Mutations in a minibinder against a halobacterial AsnC family regulator

The target was an AsnC family transcriptional regulator from Halobacteria.

Target sequence: MSEVALDDIDRGILFLLQNDARNITIAEIAEGVNVAASTVRNRIEDMEENGVIEGYSPKIDYEKANYPLHVLFVCSASANEREKLAAGILDQHGVVDVREMLTSKRNIYVEVVATDTRDLTEITNEFTSIGFSIESSEIITNHYTRPWAEFEFEEAEN

Starting binder sequence: SLADYTFEELLRMFLPAWTRAHKVRKMMAEGSGESMEALKRELRFLEGALAALGAEIDKNIREKYQ

Backbone model:
């Protein structure tokens, strides 16, 4: 596990970045957490280097991006094969997210986007060849997120 | 007629049928004790349904994003 110890400044930086990483400036973050801009830069670099910040990605509405089939596949793989299979499935066209669970069954969740049913079928044919057992499929219609509220800086009052 | 169903309704029929077809193919490959003829008959039915549902879904996609 990471040995990173985050303080209130680090958490406040994360909160502000989660809200709008694309447009917020270092100066705005520094004002928000009441430190110098150089401190903010150093803290962000530290969190990037130690893996607290894994990266920056746009949130995408895939239907508007011309991928109207957005499907979650619930799969099972043996523990001995799981890590290797998860790495292989991430290389597949159309796979945008893979999550591993600690359970012995239904332990790999694969999020797929596709342009049509032929595309979807081609993507999922590889799941079988890789060794996954597909248990179920679900249509993803909506996805909602928000910044982690416990990261918000200060709160002495309104 | 499949044309009378909404896009969402078509997907709700397609995905379970697709998942079942996958499971039937796996059972056929493993020789899991089911009758091979019964499994073959079910798979043919599912493949026909999937072809029809897929065609209609793909038509809806073309019309919406054309």
């Amino acid at each position: 596990m990471s040995e990173v110890a985050l303080d209130d400044i680090d958490r406040g930086i994360l909160f502000l970045l989660q809200n709008d990483a694309r447009n917020i400036t270092i100066a705005e973050i520094a004002e928000g957490v009441n430190v110098a801009a150089s401190t903010v830069r150093n803290r962000i670099e530290d969190m990037e280097e130690n893996g607290v910040i894994e990266g920056y990605s746009p949130k995408i509405d895939y239907e508007k991006a011309n991928y109207p089939l957005h499907v979650l596949f619930v799969c099972s793989a043996s523990a001995n094969e799981r890590e290797k299979l998860a790495a292989g499935i991430l290389d597949q066209h159309g796979v945008v997210d893979v999550r591993e669970m600690l359970t012995s069954k239904r332990n790999i969740y694969v999020e797929v986007v596709a342009t049509d049913t032929r595309d979807l079928t081609e993507i999922t044919n590889e799941f079988t060849s890789i060794g996954f057992s597909i248990e179920s499929s679900e249509i993803i219609t909506n996805h909602y997120t928000r910044p982690w509220a416990e990261f918000e800086f200060e709160e002495a009052e309104n | 007629s499949l044309a009378d169903y909404t896009f969402e309704e078509l997907l709700r029929m397609f995905l379970p049928a697709w998942t079942r077809a996958h499971k039937v193919r796996k059972m056929m490959a493993e020789g899991s004790g089911e009758s091979m003829e019964a499994l073959k008959r079910e798979l043919r039915f599912l493949e026909g349904a999937l072809a029809a549902l897929g065609a209609e879904i793909d038509k809806n996609i073309r019309e919406k994003y054309q």

All structures and binding effects below were computational predictions, and none was measured experimentally.

Trial 1. I57L+I61N+K64N altered the binder's second helix. I57 had rested on target T117, I61 on target P68, L69 and D116, and K64 had formed a salt bridge with target E63. The mutations made the binder a worse predicted partner than the starting design, which remained the running best. The variant could not be placed reliably on the target. Removing a nonpolar contact and a charge pair together may have been responsible.

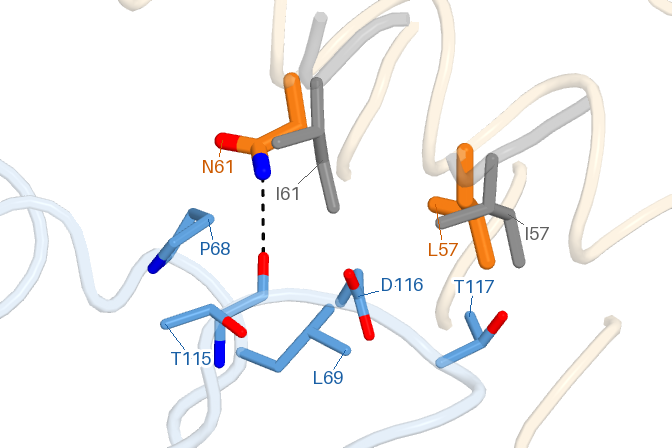
Binder I61N and I57L near target P68, L69, D116 and T117, with old side chains in gray, new ones in orange and target residues in blue. Only one of the repeated predictions is pictured each time, with dashes for its possible hydrogen bonds; only those that persist from model to model count as bonds in the text.

Trial 2. In F7W+D58G+I61L, binder F7 had only grazed target P68 and L69, where I61 packed. Binder D58 had lain against target D116, despite their like charges, and hydrogen-bonded to T117 and its backbone. The predicted effect was unfavorable, and no dependable binding mode emerged. Glycine offers no side-chain hydrogen bonds and tends to loosen helices, making D58G a plausible, though unisolated, cause.

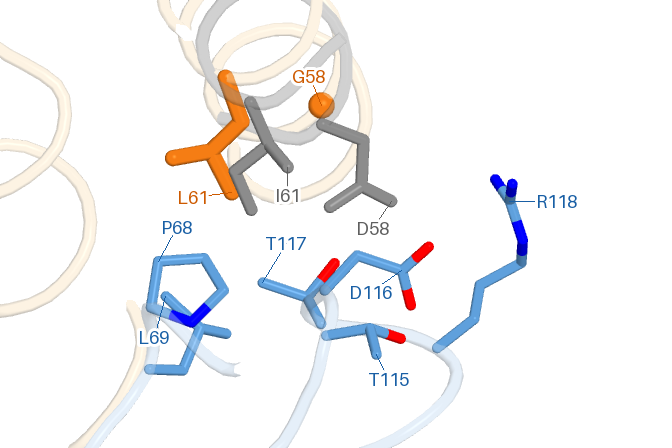
Binder I61L and D58G beside target P68, L69, D116 and T117.

Trial 3. F7I+F14V+I61T replaced binder F7, at the margin of target P68 and L69, F14, which leaned on target T117, and I61, which covered target P68, L69 and D116. Predicted binding got worse, and the binder's position became uncertain. All three replacements were smaller and β-branched, so the helices may have lost both stability and reach.

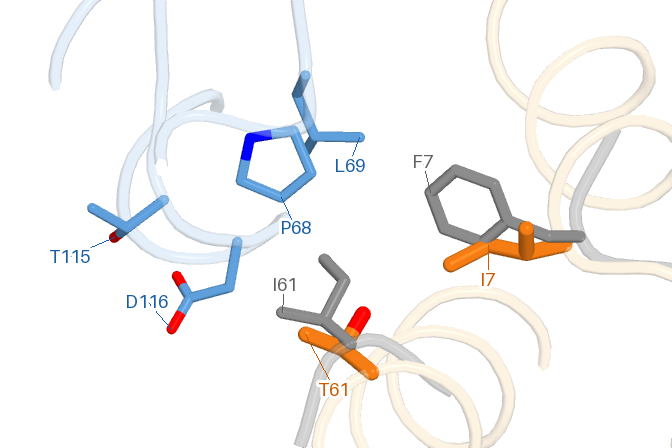
Binder I61T and F7I near target P68 and L69, with the variant superposed on the earlier design's pose.

Trial 4. F7Y+L15R+K23R changed the first helix. Binder F7 had skimmed target P68 and L69, L15 had packed against target V71 and I139, and K23 had lain along target E135, hydrogen-bonding to its backbone. The set was a predicted loss for binding and yielded no trustworthy complex. Forcing arginine's charge onto the nonpolar V71 and I139 was a likely problem, although it was not tested separately.

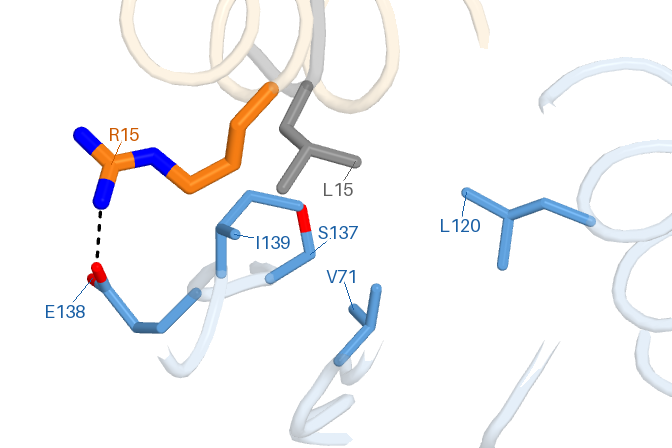
Binder L15R among target V71, L120, S137 and I139.

Trial 5. In W18Y+K26N+I61L, binder W18 had covered target F73, T124 and I134, K26 had hydrogen-bonded to target S133, and I61 had sat on target P68, L69 and D116. The variant was expected to bind about as tightly as the running best and was not kept. Y18 lay against target T121 and T124 and hydrogen-bonded to the latter, L61 preserved the isoleucine's contacts, and N26 scarcely reached S133. Binder Y65 lost its hydrogen bond to the target E63 backbone. Gains and losses may have canceled.

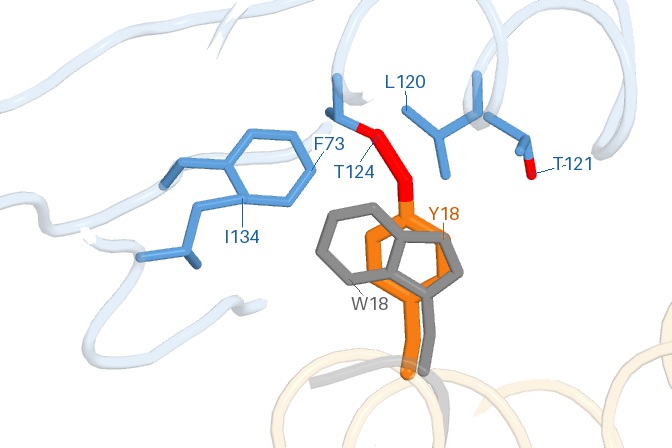
Binder W18Y with target F73, T121, T124 and I134.

Trial 6. R12D+D58S+I61Y replaced binder R12, which had brushed target I139, D58, the hydrogen-bonding partner of target T117, and I61, seated on target P68, L69 and D116. When these entered the running best, predicted binding weakened and the model settled on no clear arrangement. Serine may have been a poor substitute at T117, or tyrosine too bulky for the P68 loop.

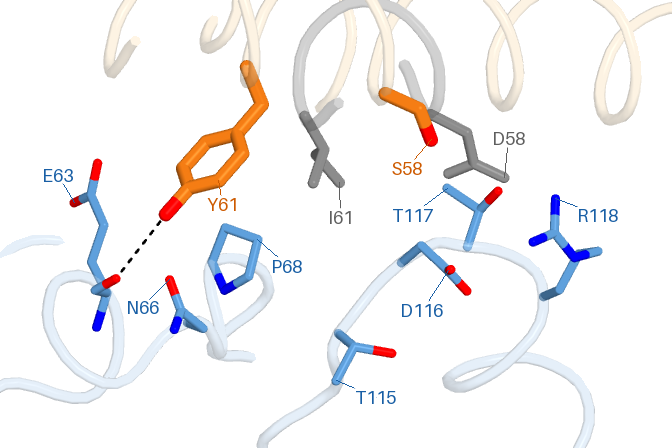
Binder I61Y and D58S near target P68, D116 and T117.

Trial 7. F14W enlarged a binder ring that had rested on target T117. The mutation left the binder with much the same predicted affinity and was not retained. W14 spanned target T117 and L120, and binder L15 gained contact with target E138. The indole evidently fitted, but the extra surface brought no clear benefit.

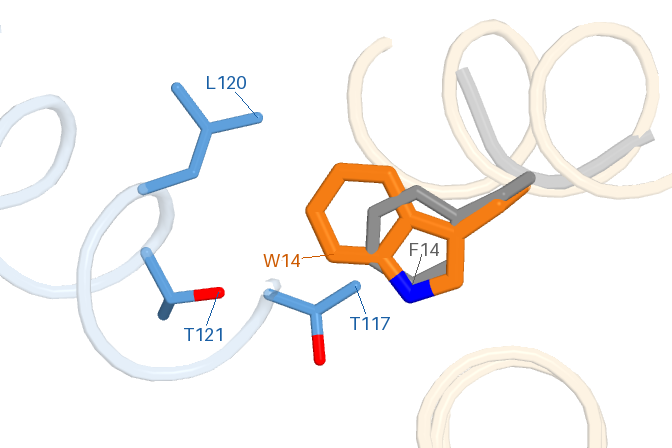
Binder W14 and the F14 it replaced beside target T117, L120 and T121.

Trial 8. In L15F+H22T+I61H, binder L15 had contacted target V71 and I139, and I61 had contacted target P68, L69 and D116. Binder H22 had packed against target T128 and I134, hydrogen-bonding to the former and to the latter's backbone. The computed effect was unfavorable, with no credible docked structure. Threonine may have been too short to replace histidine, and either new ring could have crowded a site occupied by an aliphatic chain.

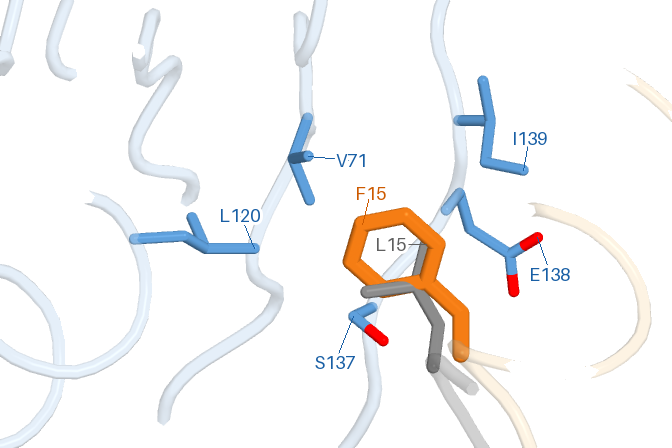
Binder L15F against target V71, L120, S137 and I139.

Trial 9. I57V trimmed a binder side chain that had touched target T117. Predicted binding stayed about where it was, and the running best was unchanged. V57 still reached T117, suggesting that the extra methyl group mattered little. Binder H22 lost its hydrogen bond to target T128 without evident cost.

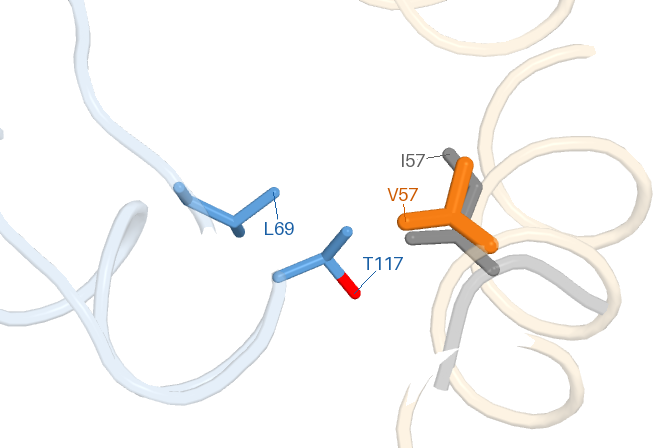
Binder I57V near target L69 and T117.

Trial 10. L11R+D58P+K64E replaced binder L11, which had packed against target L69 and I139, D58, hydrogen-bonded to target T117, and K64, paired with target E63. The combination amounted to a predicted loss, and no reliable pose was obtained. Each mutation was a possible cause: arginine brought charge to a nonpolar patch, proline could disrupt the helix, and glutamate faced another acid.

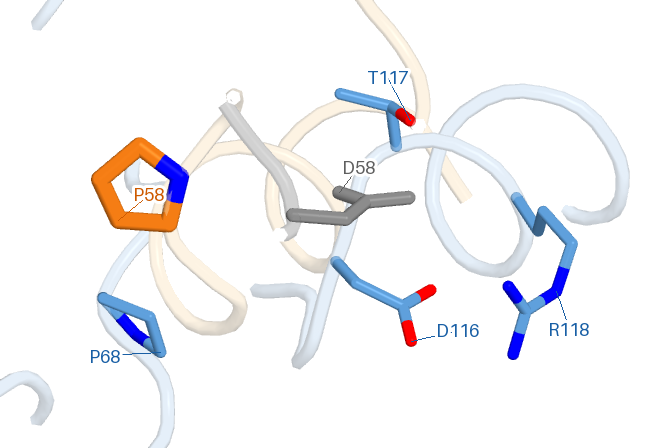
Binder D58P near target D116, T117 and R118, with the variant superposed on the earlier design's pose.

Trial 11. In T19S+D58N+I61Y, binder T19 had hydrogen-bonded to target S137, D58 had engaged target D116 and T117, and I61 had packed on the P68 loop and L69. The variant was expected to bind less tightly, and its placement was unresolved. As in trial 6, loss of the aspartate coincided with tyrosine at position 61, so their effects could not be separated.

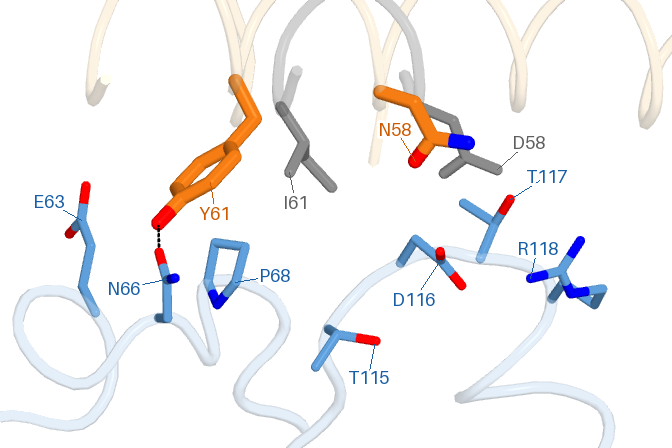
Binder I61Y and D58N alongside target P68, D116 and T117.

Trial 12. W18N put a small amide in place of the binder tryptophan that had covered target F73, T124 and I134. Its introduction greatly improved predicted binding, and the variant became the running best. N18 hydrogen-bonded to target T124, binder H22 gained packing and a hydrogen bond there, and binder T19 settled against target I134. T19 gave up its hydrogen bond to target S137, and H22 those to target T128 and the I134 backbone. Tyrosine had also bonded to T124 without a net gain in trial 5, so removing bulk probably mattered, perhaps by letting the helix seat more comfortably.

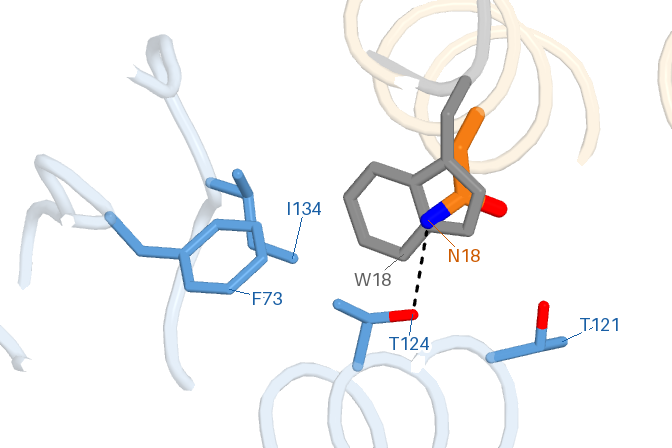
Binder W18N with target F73, T121, T124 and I134.

Trial 13. K23Q+K26R+D58N was made in the N18 design. There, binder K23 only grazed target I134 and E135, K26 only grazed target S133, and D58 still hydrogen-bonded to target T117 beside D116. The mutations made predicted binding far worse and were discarded. Q23 remained marginal, R26 gained a hydrogen bond to S133, and N58 kept the bonds to T117 while removing the like-charge pairing. These contacts did not explain the decline.

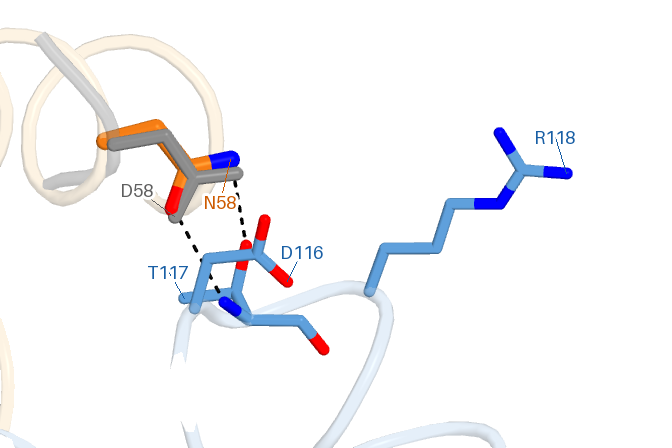
Binder D58N beside target D116, T117 and R118.

Trial 14. D58N alone neutralized the binder carboxylate that bonded to target T117 and lay near target D116. The predicted effect was strongly unfavorable, and the complex could no longer be modeled with confidence. This mutation could therefore account for the previous result. T117 begins a target helix, where exposed backbone NH groups typically favor a negative partner, and that attraction may have outweighed repulsion from D116.

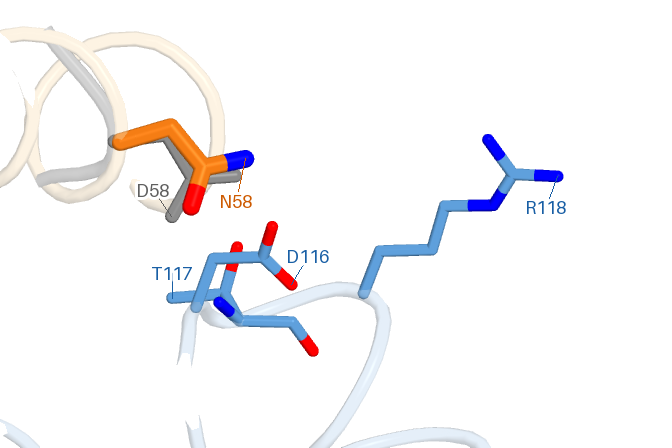
Binder D58N alone near target D116, T117 and R118, with the variant superposed on the earlier design's pose.

Trial 15. In R12E+F14W+T19V, binder R12 had been at the fringe of target I139, F14 had rested on target T117, and T19 on target I134. Predicted binding got better, and all three mutations joined N18 in the running best. E12 stayed peripheral, W14 extended to target L120, and V19 contacted target I134 and S136. Valine plausibly suited a site where threonine's hydroxyl had lost its partner. F14W had been neutral in the starting design, but no single mutation could be credited here.

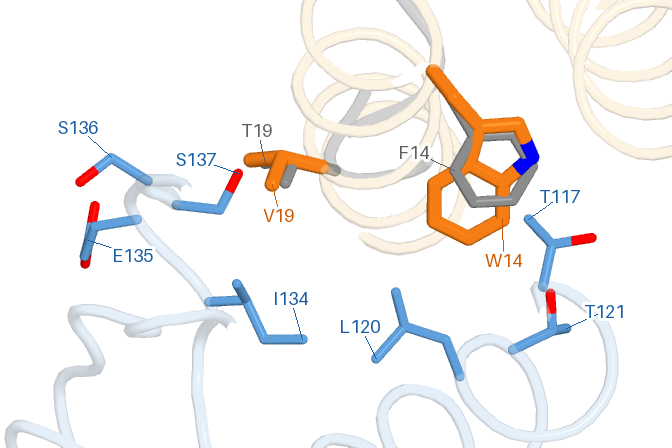
Binder T19V and F14W with target T117, L120, I134 and S136.

Trial 16. E12D+V19I+K26L replaced binder E12, which just reached target I139, V19, packed against target I134 and S136, and K26, again hydrogen-bonded to target S133. The set was a loss for predicted binding and was not carried forward. D12 remained marginal and I19 added contact with target S137, but L26 had no persistent partner, and binder K23 lost its hydrogen bond to the target E135 backbone. Weaker polar anchoring along this strand may have outweighed the added packing.

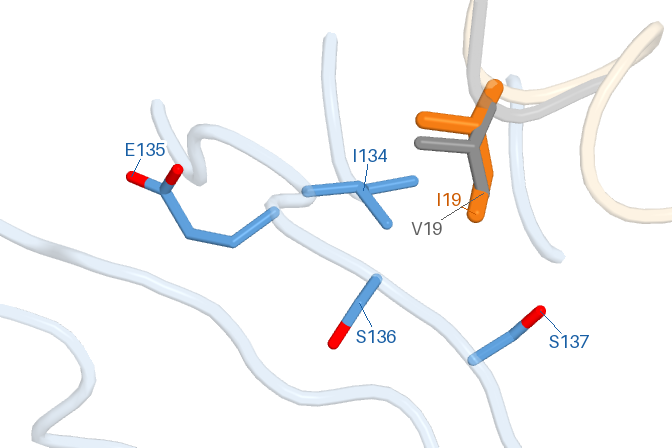
Binder V19I along target I134, E135, S136 and S137.

Trial 17. In F7P+E8L+P16V, binder F7 had by now packed against target L69, while E8 and P16 had only brushed target I139 and S137, respectively. With these mutations the binder was expected to bind more tightly, and it became the running best. P7 and V16 made no lasting target contact, and L8 remained peripheral. Binder W14 gained target T121, while binder Y65 lost packing against target E63. The contacts explained little. Proline is better tolerated near a helix's start than in its middle, so the benefit may have come from the binder's own fold.

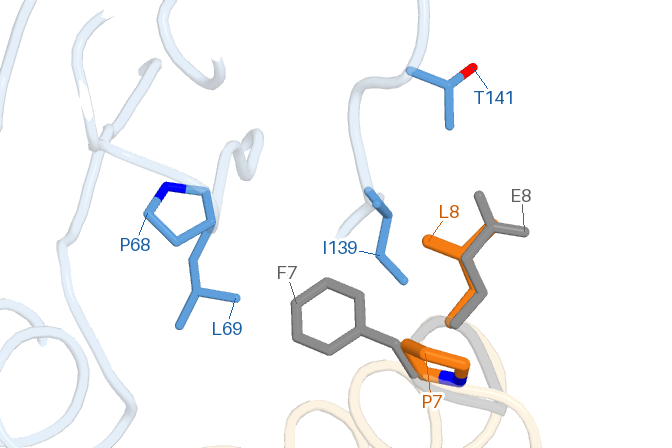
Binder E8L and F7P near target P68, L69 and I139.

Trial 18. L15N placed an amide at a binder position that now packed against target V71, F73, S137 and I139. Once it was introduced, predicted binding weakened sharply, and the running best was retained. N15 hydrogen-bonded to S137 and its backbone and still touched I139, but it lost V71 and F73, and binder W14 lost target T121. The new polar bonds apparently could not compensate for uncovering this hydrophobic patch.

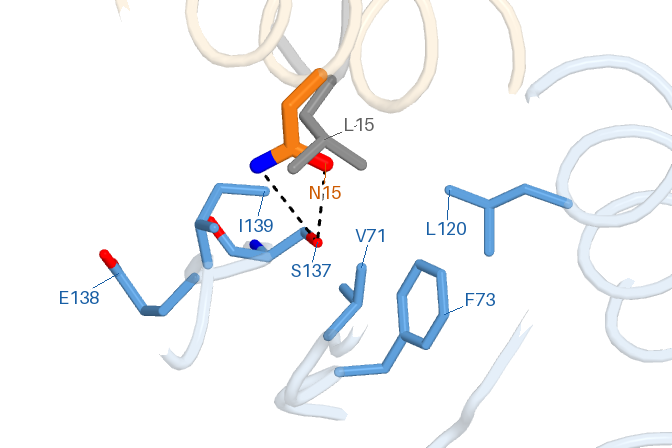
Binder L15N among target V71, F73, S137 and I139.

The best design overall was that of trial 17, carrying F7P+E8L+R12E+F14W+P16V+W18N+T19V. It had a confidently modeled interface and was predicted to bind far better than the starting design.

Final binder sequence: SLADYTPLELLEMWLVANVRAHKVRKMMAEGSGESMEALKRELRFLEGALAALGAEIDKNIREKYQ

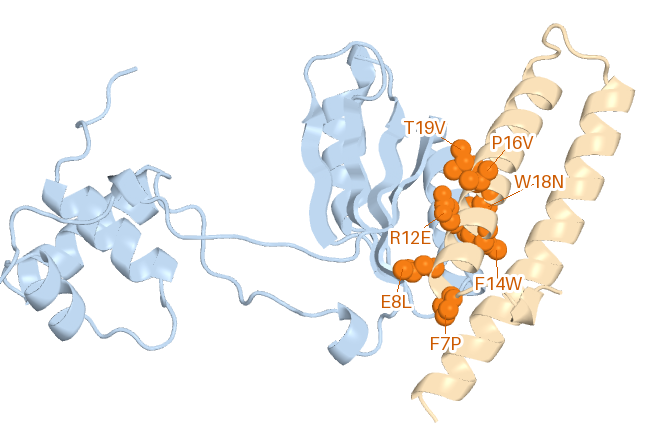
The whole final complex, with the target in pale blue, the binder in pale orange and side chains differing from the start as orange spheres.

The predictions favored a nonpolar center flanked by well-placed polar groups. Single mutations gave the firmest evidence: leucine at binder position 15 over target V71, F73 and I139, a small polar asparagine at 18 facing target T124, and aspartate at 58 against target T117, despite the neighboring D116. Position 14 accepted phenylalanine or tryptophan over target T117, and position 57 accepted isoleucine or valine.

Support for the other positions came from contacts and combined mutations. The favored design placed aliphatic binder residues L11, V19 and I61 on target L69 and I139, I134 and S136, and P68 and L69, respectively. Binder H22 met the target helix at T124, N125 and T128, K23 and K26 hydrogen-bonded along the strand at target E135 and S133, and K64 and Y65 engaged target E63.

The predictions argued against a bulky ring at binder position 18, a polar residue at 15 and loss of the charge at 58. Adding hydrogen bonds or removing an apparent repulsion was not, by itself, enough to improve predicted binding.